Q: The target is an ApaG domain-containing protein: MVTKVTKGIKISVETKFEGSIYREHQLFQAFSYTITIENLSKDTIQLLNRFWEIRDALKLPEYVEGEGVIGKKPVIPPQQKHSYSSGCLLSSPIGSMNGYYEMLNFSTGKTFKVSIPNFKLSAPFILN

The starting binder is a nanobody, numbered sequentially: QVQLQESGGGSVQPGGSLTLSCAASGYTSLLIHMGWFRQAPGKENEGVAAILLFGGSPTYADSVKGRFTISRDNAKDTVYLRMNSLKPEDTAIYYCASTYRPVFSKKSIDYWGQGTQVTVSS

Predicted starting complex, target first:
Amino acid sequence: MVTKVTKGIKISVETKFEGSIYREHQLFQAFSYTITIENLSKDTIQLLNRFWEIRDALKLPEYVEGEGVIGKKPVIPPQQKHSYSSGCLLSSPIGSMNGYYEMLNFSTGKTFKVSIPNFKLSAPFILN
Amino acid sequence: QVQLQESGGGSVQPGGSLTLSCAASGYTSLLIHMGWFRQAPGKENEGVAAILLFGGSPTYADSVKGRFTISRDNAKDTVYLRMNSLKPEDTAIYYCASTYRPVFSKKSIDYWGQGTQVTVSS
Repeated sequence: MVTKVTKGIKISVETKFEGSIYREHQLFQAFSYTITIENLSKDTIQLLNRFWEIRDALKLPEYVEGEGVIGKKPVIPPQQKHSYSSGCLLSSPIGSMNGYYEMLNFSTGKTFKVSIPNFKLSAPFILN
Repeated sequence: QVQLQESGGGSVQPGGSLTLSCAASGYTSLLIHMGWFRQAPGKENEGVAAILLFGGSPTYADSVKGRFTISRDNAKDTVYLRMNSLKPEDTAIYYCASTYRPVFSKKSIDYWGQGTQVTVSS
């Protein structure tokens, strides 16, 4: 699990290897991850957008953007948290993800970025 | 290429139930998410529910939590949306959607179904 705090917003990431998928003579590695966003600030915030960089050891970096969670923009009051799960497929047994959230601060009316800490994705069979 | 085929739409009275199905065919093993969007007359397309195809918990829009359940049948490459306690505001065209990207949002959808009408009226 990796954790980072940006402007009073705590991001925690927990990863899981879900297994290998064989398709069309190629092996893919499936990973899930759970992100917890905890608002340790005094202001209500809203998640607007997610931005990801996905690094697969055998590929150029991939960039992904998405609005909210399932297209909804969760509002997180002070001392509250929001968790969600997602996943990715890598063609390599090793990779990583990082990114940031774009958040709205209800007190200032301004947006700000919250870093998602870089987290590694590695299949357990390579750790022997 | 992936094709998505919805079924199970129809008309019901308030408080009623429907179950929607979405069968996926083609190169489905690389899909990461499947789920549902809906569009009511005069409104923007909105996410309803999504499921990670290899683990994790389903995700729901707040407006449907506790009433709708998304599930998957791995043997049939099919997802279901069981809709209980239906309200007039649930009236919409429901679209199955799928993506091989790690984000399930309107901009990240790779494949859309044709849609199925759900009408809730007394």

A: All structures and binding effects here are computed, not measured.

Q: Up, down or flat: predicted binding after S29G?

A: Flat, so the parent sequence stays. Binder Ser29 in CDR1 rests against target Arg23, which glycine only grazes, and binder Ala50 loses its contact with target Ile70. Neither contact seems to contribute much.

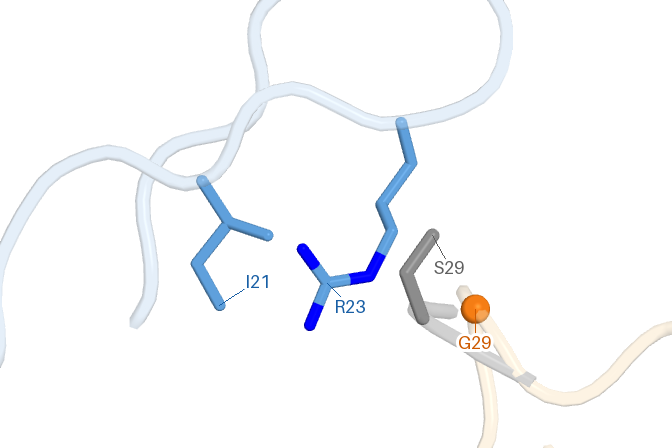
S29G, with the old side chain gray, the new residue orange, and target Ile21 and Arg23 blue. These views use one predicted model apiece and draw its polar contacts as dashes; some don't hold up in repeat predictions, and the text doesn't count them.

Q: Is F54L/S105A bad news for binding?

A: Yes, predicted binding suffers. Binder Phe54 in CDR2 covers target Glu18, Ala30, Gly87, Cys88 and Leu89, while leucine keeps only Glu18. In CDR3, alanine loosens binder Ser105's contact with target Gly66. The missing aromatic ring is the likelier cause, though this pair cannot separate the two.

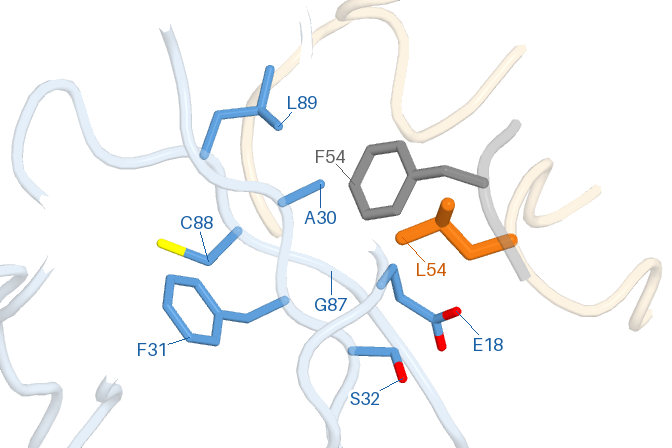
F54L beside target Glu18, Ala30, Gly87, Cys88 and Leu89.

Q: Tell me what Y27I does to affinity.

A: It leaves predicted affinity about the same. Binder Tyr27 in CDR1 leans on target Glu24, and isoleucine hardly reaches it, suggesting that this ring is dispensable.

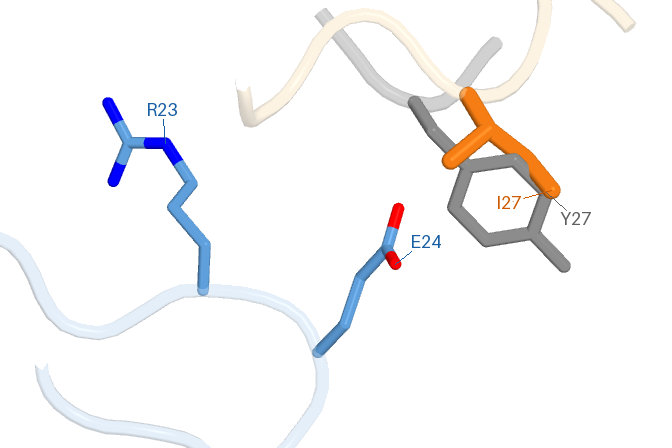
Y27I near target Arg23 and Glu24.

Q: Is the G55N/V103I variant predicted to strengthen or weaken binding?

A: To strengthen it, and it becomes the parent sequence. In CDR2, binder Gly55 only brushes target Glu18, whereas asparagine lies against it and forms a hydrogen bond. In CDR3, isoleucine keeps valine's contacts with target Arg50, Val64 and Gly66 and, being one carbon larger, adds Trp52 and Glu65. The salt bridge from binder Glu46 to target Lys72 drops out. Either change, or both, could supply the gain.

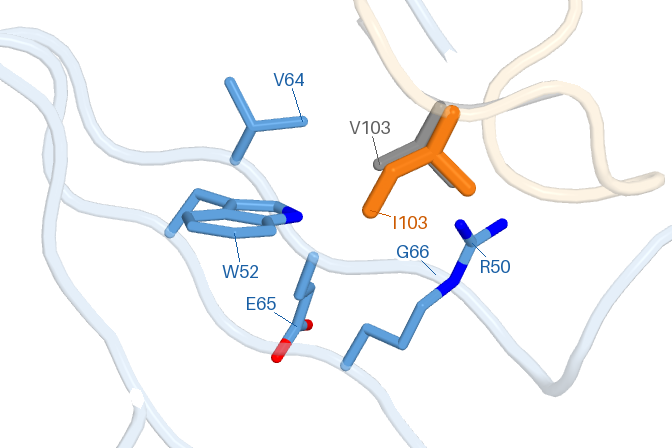
V103I among target Arg50, Trp52, Val64, Glu65 and Gly66.

Q: Does R101N make the binder stick better to the target?

A: Yes, modelled binding improves, and R101N joins the parent sequence. Arginine and asparagine at this CDR3 position both just skim target Val64, so the local contacts do not explain it. Elsewhere, binder Leu30 gains target Ile21 and binder Leu52 gains target Ser32, which may reflect a closer overall fit.

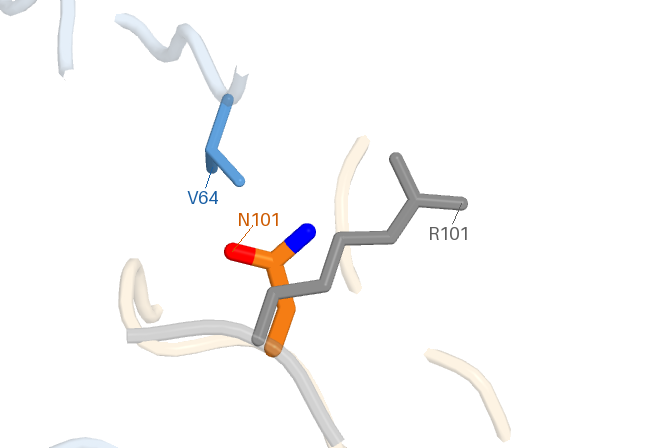
R101N near target Val64.

Q: Does predicted binding go up, go down or stay flat after S29A/L30G?

A: It stays flat, and neither change is kept. Glycine gives up binder Leu30's packing against target Ile21, Arg23, Phe28 and Leu89. However, binder Ala29 settles onto target Arg23, Glu24 and Phe28, with a backbone hydrogen bond to Glu24, and binder Tyr27 and Thr28 add hydrogen bonds too. CDR1 appears to trade one set of contacts for another.

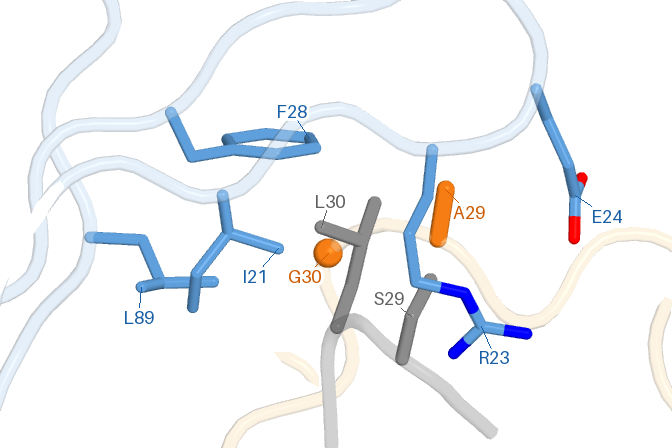
S29A/L30G with target Ile21, Arg23, Glu24, Phe28 and Leu89.

Q: Frankly, is S105R bad news for binding?

A: Yes, predicted binding suffers badly. Arginine presses against target Gly66 and Glu67, which serine only skims. Despite new contacts with target Val69 and Lys72, binder His33 loses its hydrogen bond to target Ser86, and binder Leu52 and Ile103 lose target Ser32 and Trp52, respectively. Accommodating the long side chain may disturb more valuable interactions.

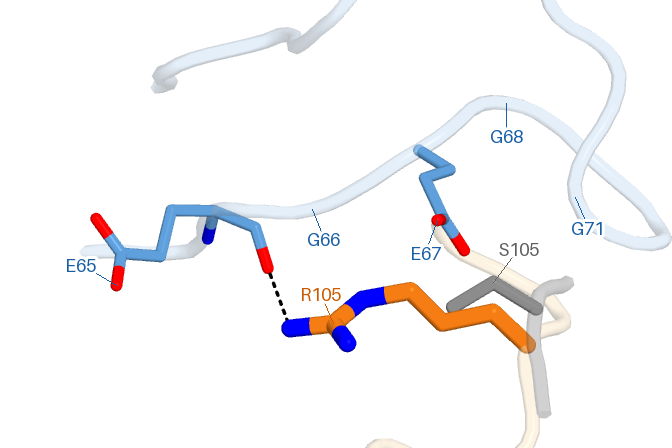
S105R beside target Glu65, Gly66 and Glu67.

Q: What does N55L do to affinity for the target?

A: It lowers predicted affinity sharply. Leucine still touches target Glu18 but cannot form asparagine's hydrogen bond, and binder Leu30 and Leu52 also lose some packing. The two side chains are similar in size, so the target's carboxylate probably needs a polar partner.

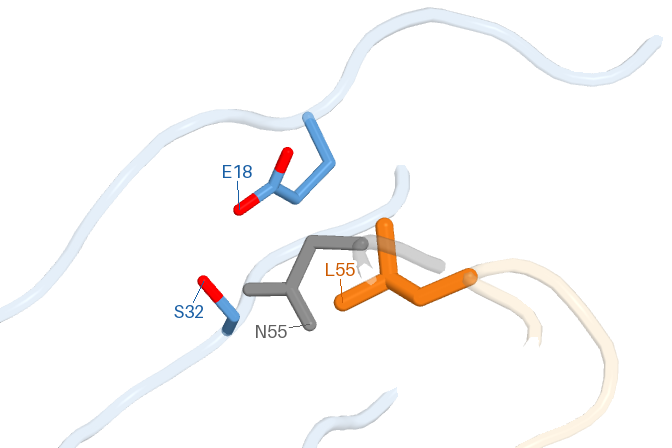
N55L with target Glu18 and Ser32.

Q: Is Y27K predicted to strengthen or weaken binding?

A: Neither; predicted binding stays about the same. In this parent sequence, binder Tyr27 rests on target Arg23, while lysine makes only glancing contact with Arg23 and Glu24. Target Ile21 switches partners from binder Leu30 to Phe54. Position 27 again looks tolerant.

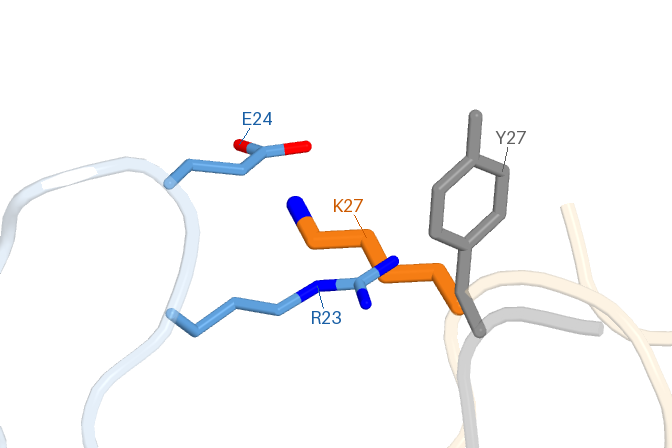
Y27K near target Arg23 and Glu24.

Q: Does T28R/F104D help the binder stick?

A: No, predicted binding is far worse. Beforehand, binder Thr28 in CDR1 grazes target Arg23, and binder Phe104 in CDR3 lies against target Ile70. The variant cannot be placed reliably on the target, so its contacts are unknown. A carboxylate beside hydrophobic Ile70 could be costly, as could another positive charge near Arg23.

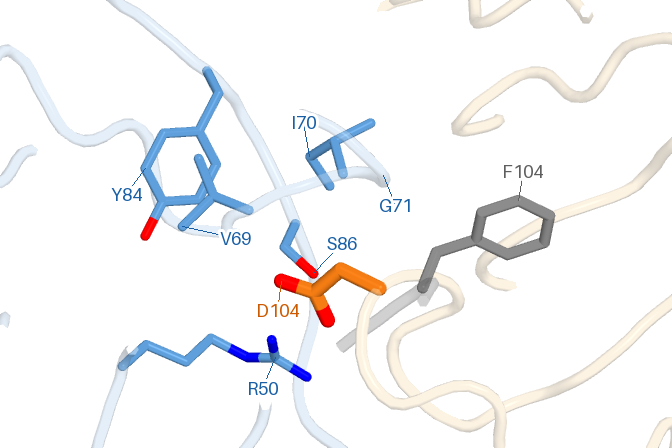
F104D with target Arg50, Val69, Ile70 and Tyr84.

Q: Up, down or flat for S57T?

A: Predicted binding is flat, so the parent sequence keeps serine. Both residues at this CDR2 position scarcely reach target Ser85, and the extra methyl group finds no new partner. Binder Leu52 loses target Ser32 at no evident cost.

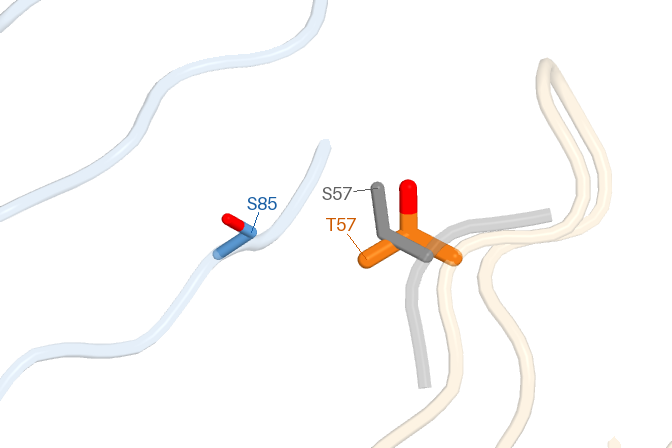
S57T near target Ser85.

Q: Does Y27I/N55L spell trouble for binding?

A: Yes, computed binding falls steeply. Binder Ile27 has no lasting contact to replace tyrosine's with target Arg23, and binder Leu55 again lacks the hydrogen bond to target Glu18. A new salt bridge from binder Asp62 to target Lys72 does not compensate. Given how each change fares alone, N55L probably drives the loss.

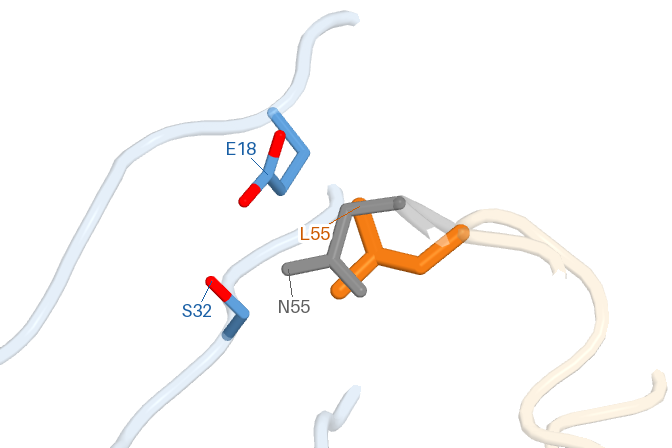
N55L beside target Glu18 and Ser32.

Q: Tell me what L30R/S105H does to affinity.

A: It greatly lowers predicted affinity. Of binder Leu30's partners, target Ile21, Arg23, Phe28 and Leu89, arginine keeps only Phe28, and it brings its positive charge close to target Lys59. Binder His105 just brushes target Glu67. Lost hydrophobic packing and charge repulsion are plausible causes, but the histidine may contribute.

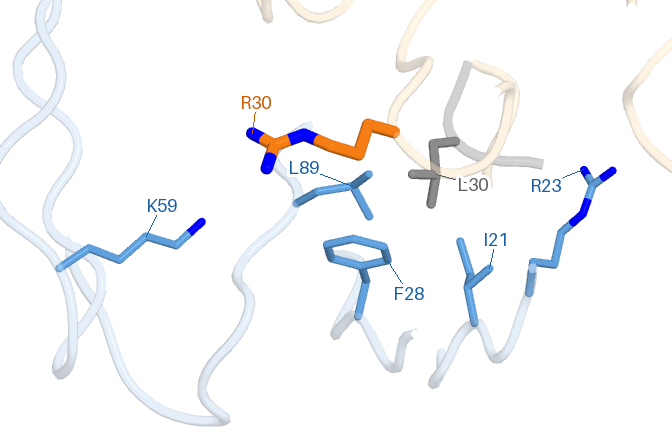
L30R among target Ile21, Arg23, Phe28, Lys59 and Leu89.

Q: Is N55S/I103V expected to strengthen or weaken binding?

A: It is expected to weaken it considerably. The shorter binder Ser55 loses the hydrogen bond and nearly all contact with target Glu18, and binder Val103 no longer reaches target Trp52 or Glu65. The contacts gained with G55N/V103I vanish together, so their shares remain unresolved.

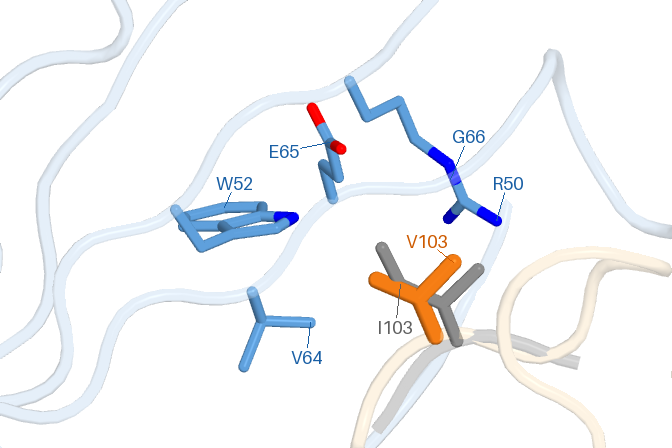
I103V with target Arg50, Trp52, Val64, Glu65 and Gly66.

Q: Does the binder stick better with F54V?

A: No, modelled binding is worse. Valine retains target Glu18 and Ala30 but loses Phe31, Gly87, Cys88 and Leu89. This single change supports what F54L/S105A suggests: a smaller aliphatic side chain seems unable to span the target's strands as the ring does.

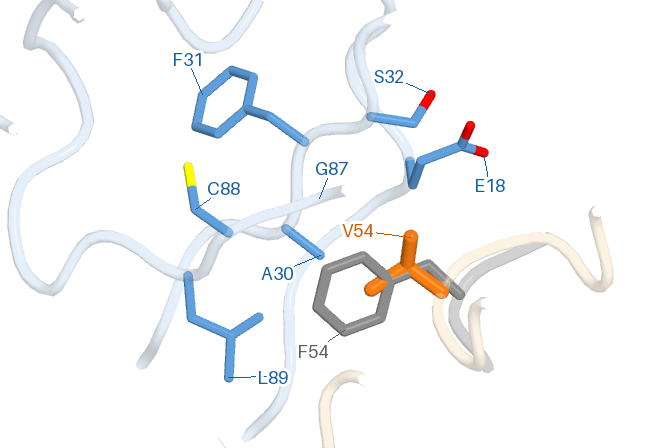
F54V beside target Glu18, Ala30, Phe31, Gly87, Cys88 and Leu89.

Q: Predicted binding after L30F/F104Q: up, down or flat?

A: Far down. Binder Phe30 keeps target Arg23, Phe28 and Leu89 but loses Ile21, while polar Gln104 gives up the binder's aromatic contact with target Ile70. The nanobody shifts position, and its His33 exchanges a hydrogen bond to target Ser86 for one to the Ser85 backbone. Added bulk at 30 or lost hydrophobic packing at 104 could be responsible.

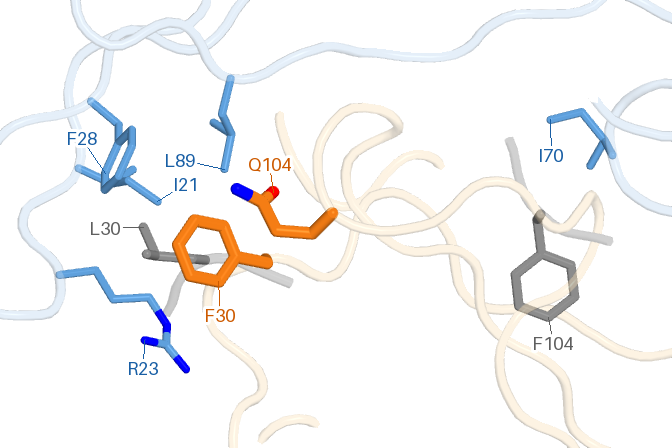
L30F/F104Q with target Ile21, Arg23, Phe28, Ile70 and Leu89.

Q: Is N55K bad news for binding?

A: Yes, predicted binding suffers, though less than with leucine. Lysine replaces asparagine's hydrogen bond to target Glu18 with a salt bridge and adds a hydrogen bond to target Ser32. Meanwhile, binder Leu30, Ile32 and Leu52 lose target Ile21, Gly87 and Ser32, respectively. The charge suits the site, but the length may unsettle nearby packing.

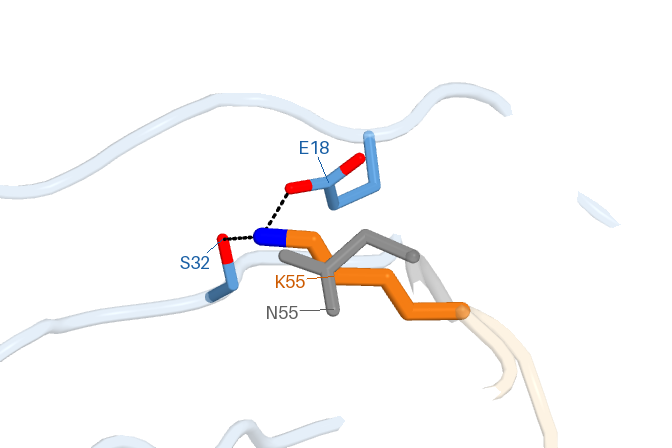
N55K with target Glu18 and Ser32.

Q: What does L52F do to affinity?

A: It lowers predicted affinity a great deal. Phenylalanine at this CDR2 position meets the same target residues as leucine: Ser32, Ser86 and Gly87. However, binder Asn55 loses both its packing and its hydrogen bond with target Glu18, and binder Leu30 loses target Ile21. The larger ring probably displaces these partners.

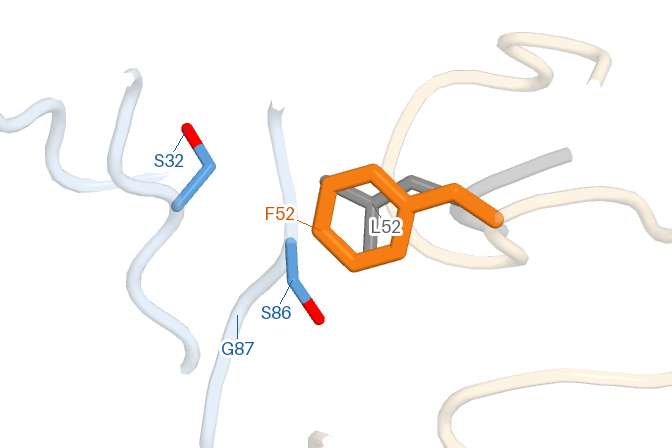
L52F against target Ser32, Ser86 and Gly87.

Q: Which design is best overall?

A: G55N/R101N/V103I, which has a confidently modelled interface and is predicted to bind far better than the start: QVQLQESGGGSVQPGGSLTLSCAASGYTSLLIHMGWFRQAPGKENEGVAAILLFNGSPTYADSVKGRFTISRDNAKDTVYLRMNSLKPEDTAIYYCASTYNPIFSKKSIDYWGQGTQVTVSS

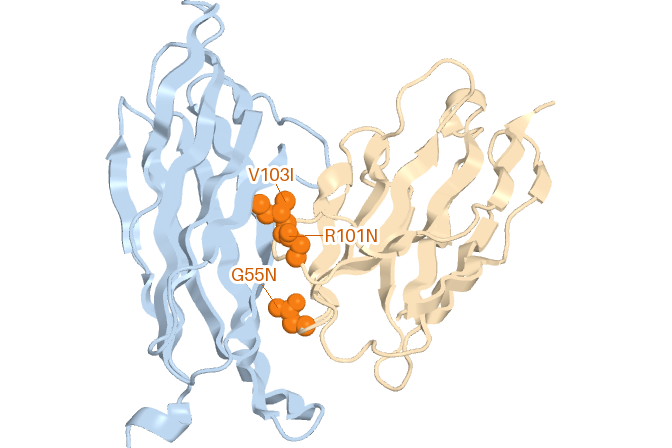
The final complex, with the target pale blue, the binder pale orange and the changed side chains as orange spheres.

Q: What does this target want from a binder?

A: The predictions favor closely fitted hydrophobic side chains across its strands: the binder's aromatic Phe54 over target Ala30, Phe31 and Gly87 through Leu89, binder Leu52 against target Ser86 and Gly87, and binder Ile103 reaching target Trp52 and Val64. Binder Leu30 near target Phe28 and binder Phe104 on target Ile70 extend that packing. The evidence for positions 30, 103 and 104 comes only from paired changes.

They also favor a compact hydrogen-bond donor, binder Asn55, facing target Glu18, and asparagine over arginine at binder position 101. Binder His33 and the Pro102 backbone hydrogen-bond to target Ser86, and binder Glu46 pairs with target Lys72, though no variant changes those positions.

Binder positions 27, 29 and 57 tolerate the changes tried. The predictions argue against shrinking 54, enlarging 52, placing leucine or lysine at 55, or putting arginine at 105, and, less certainly, against arginine at 30 or a polar residue at 104.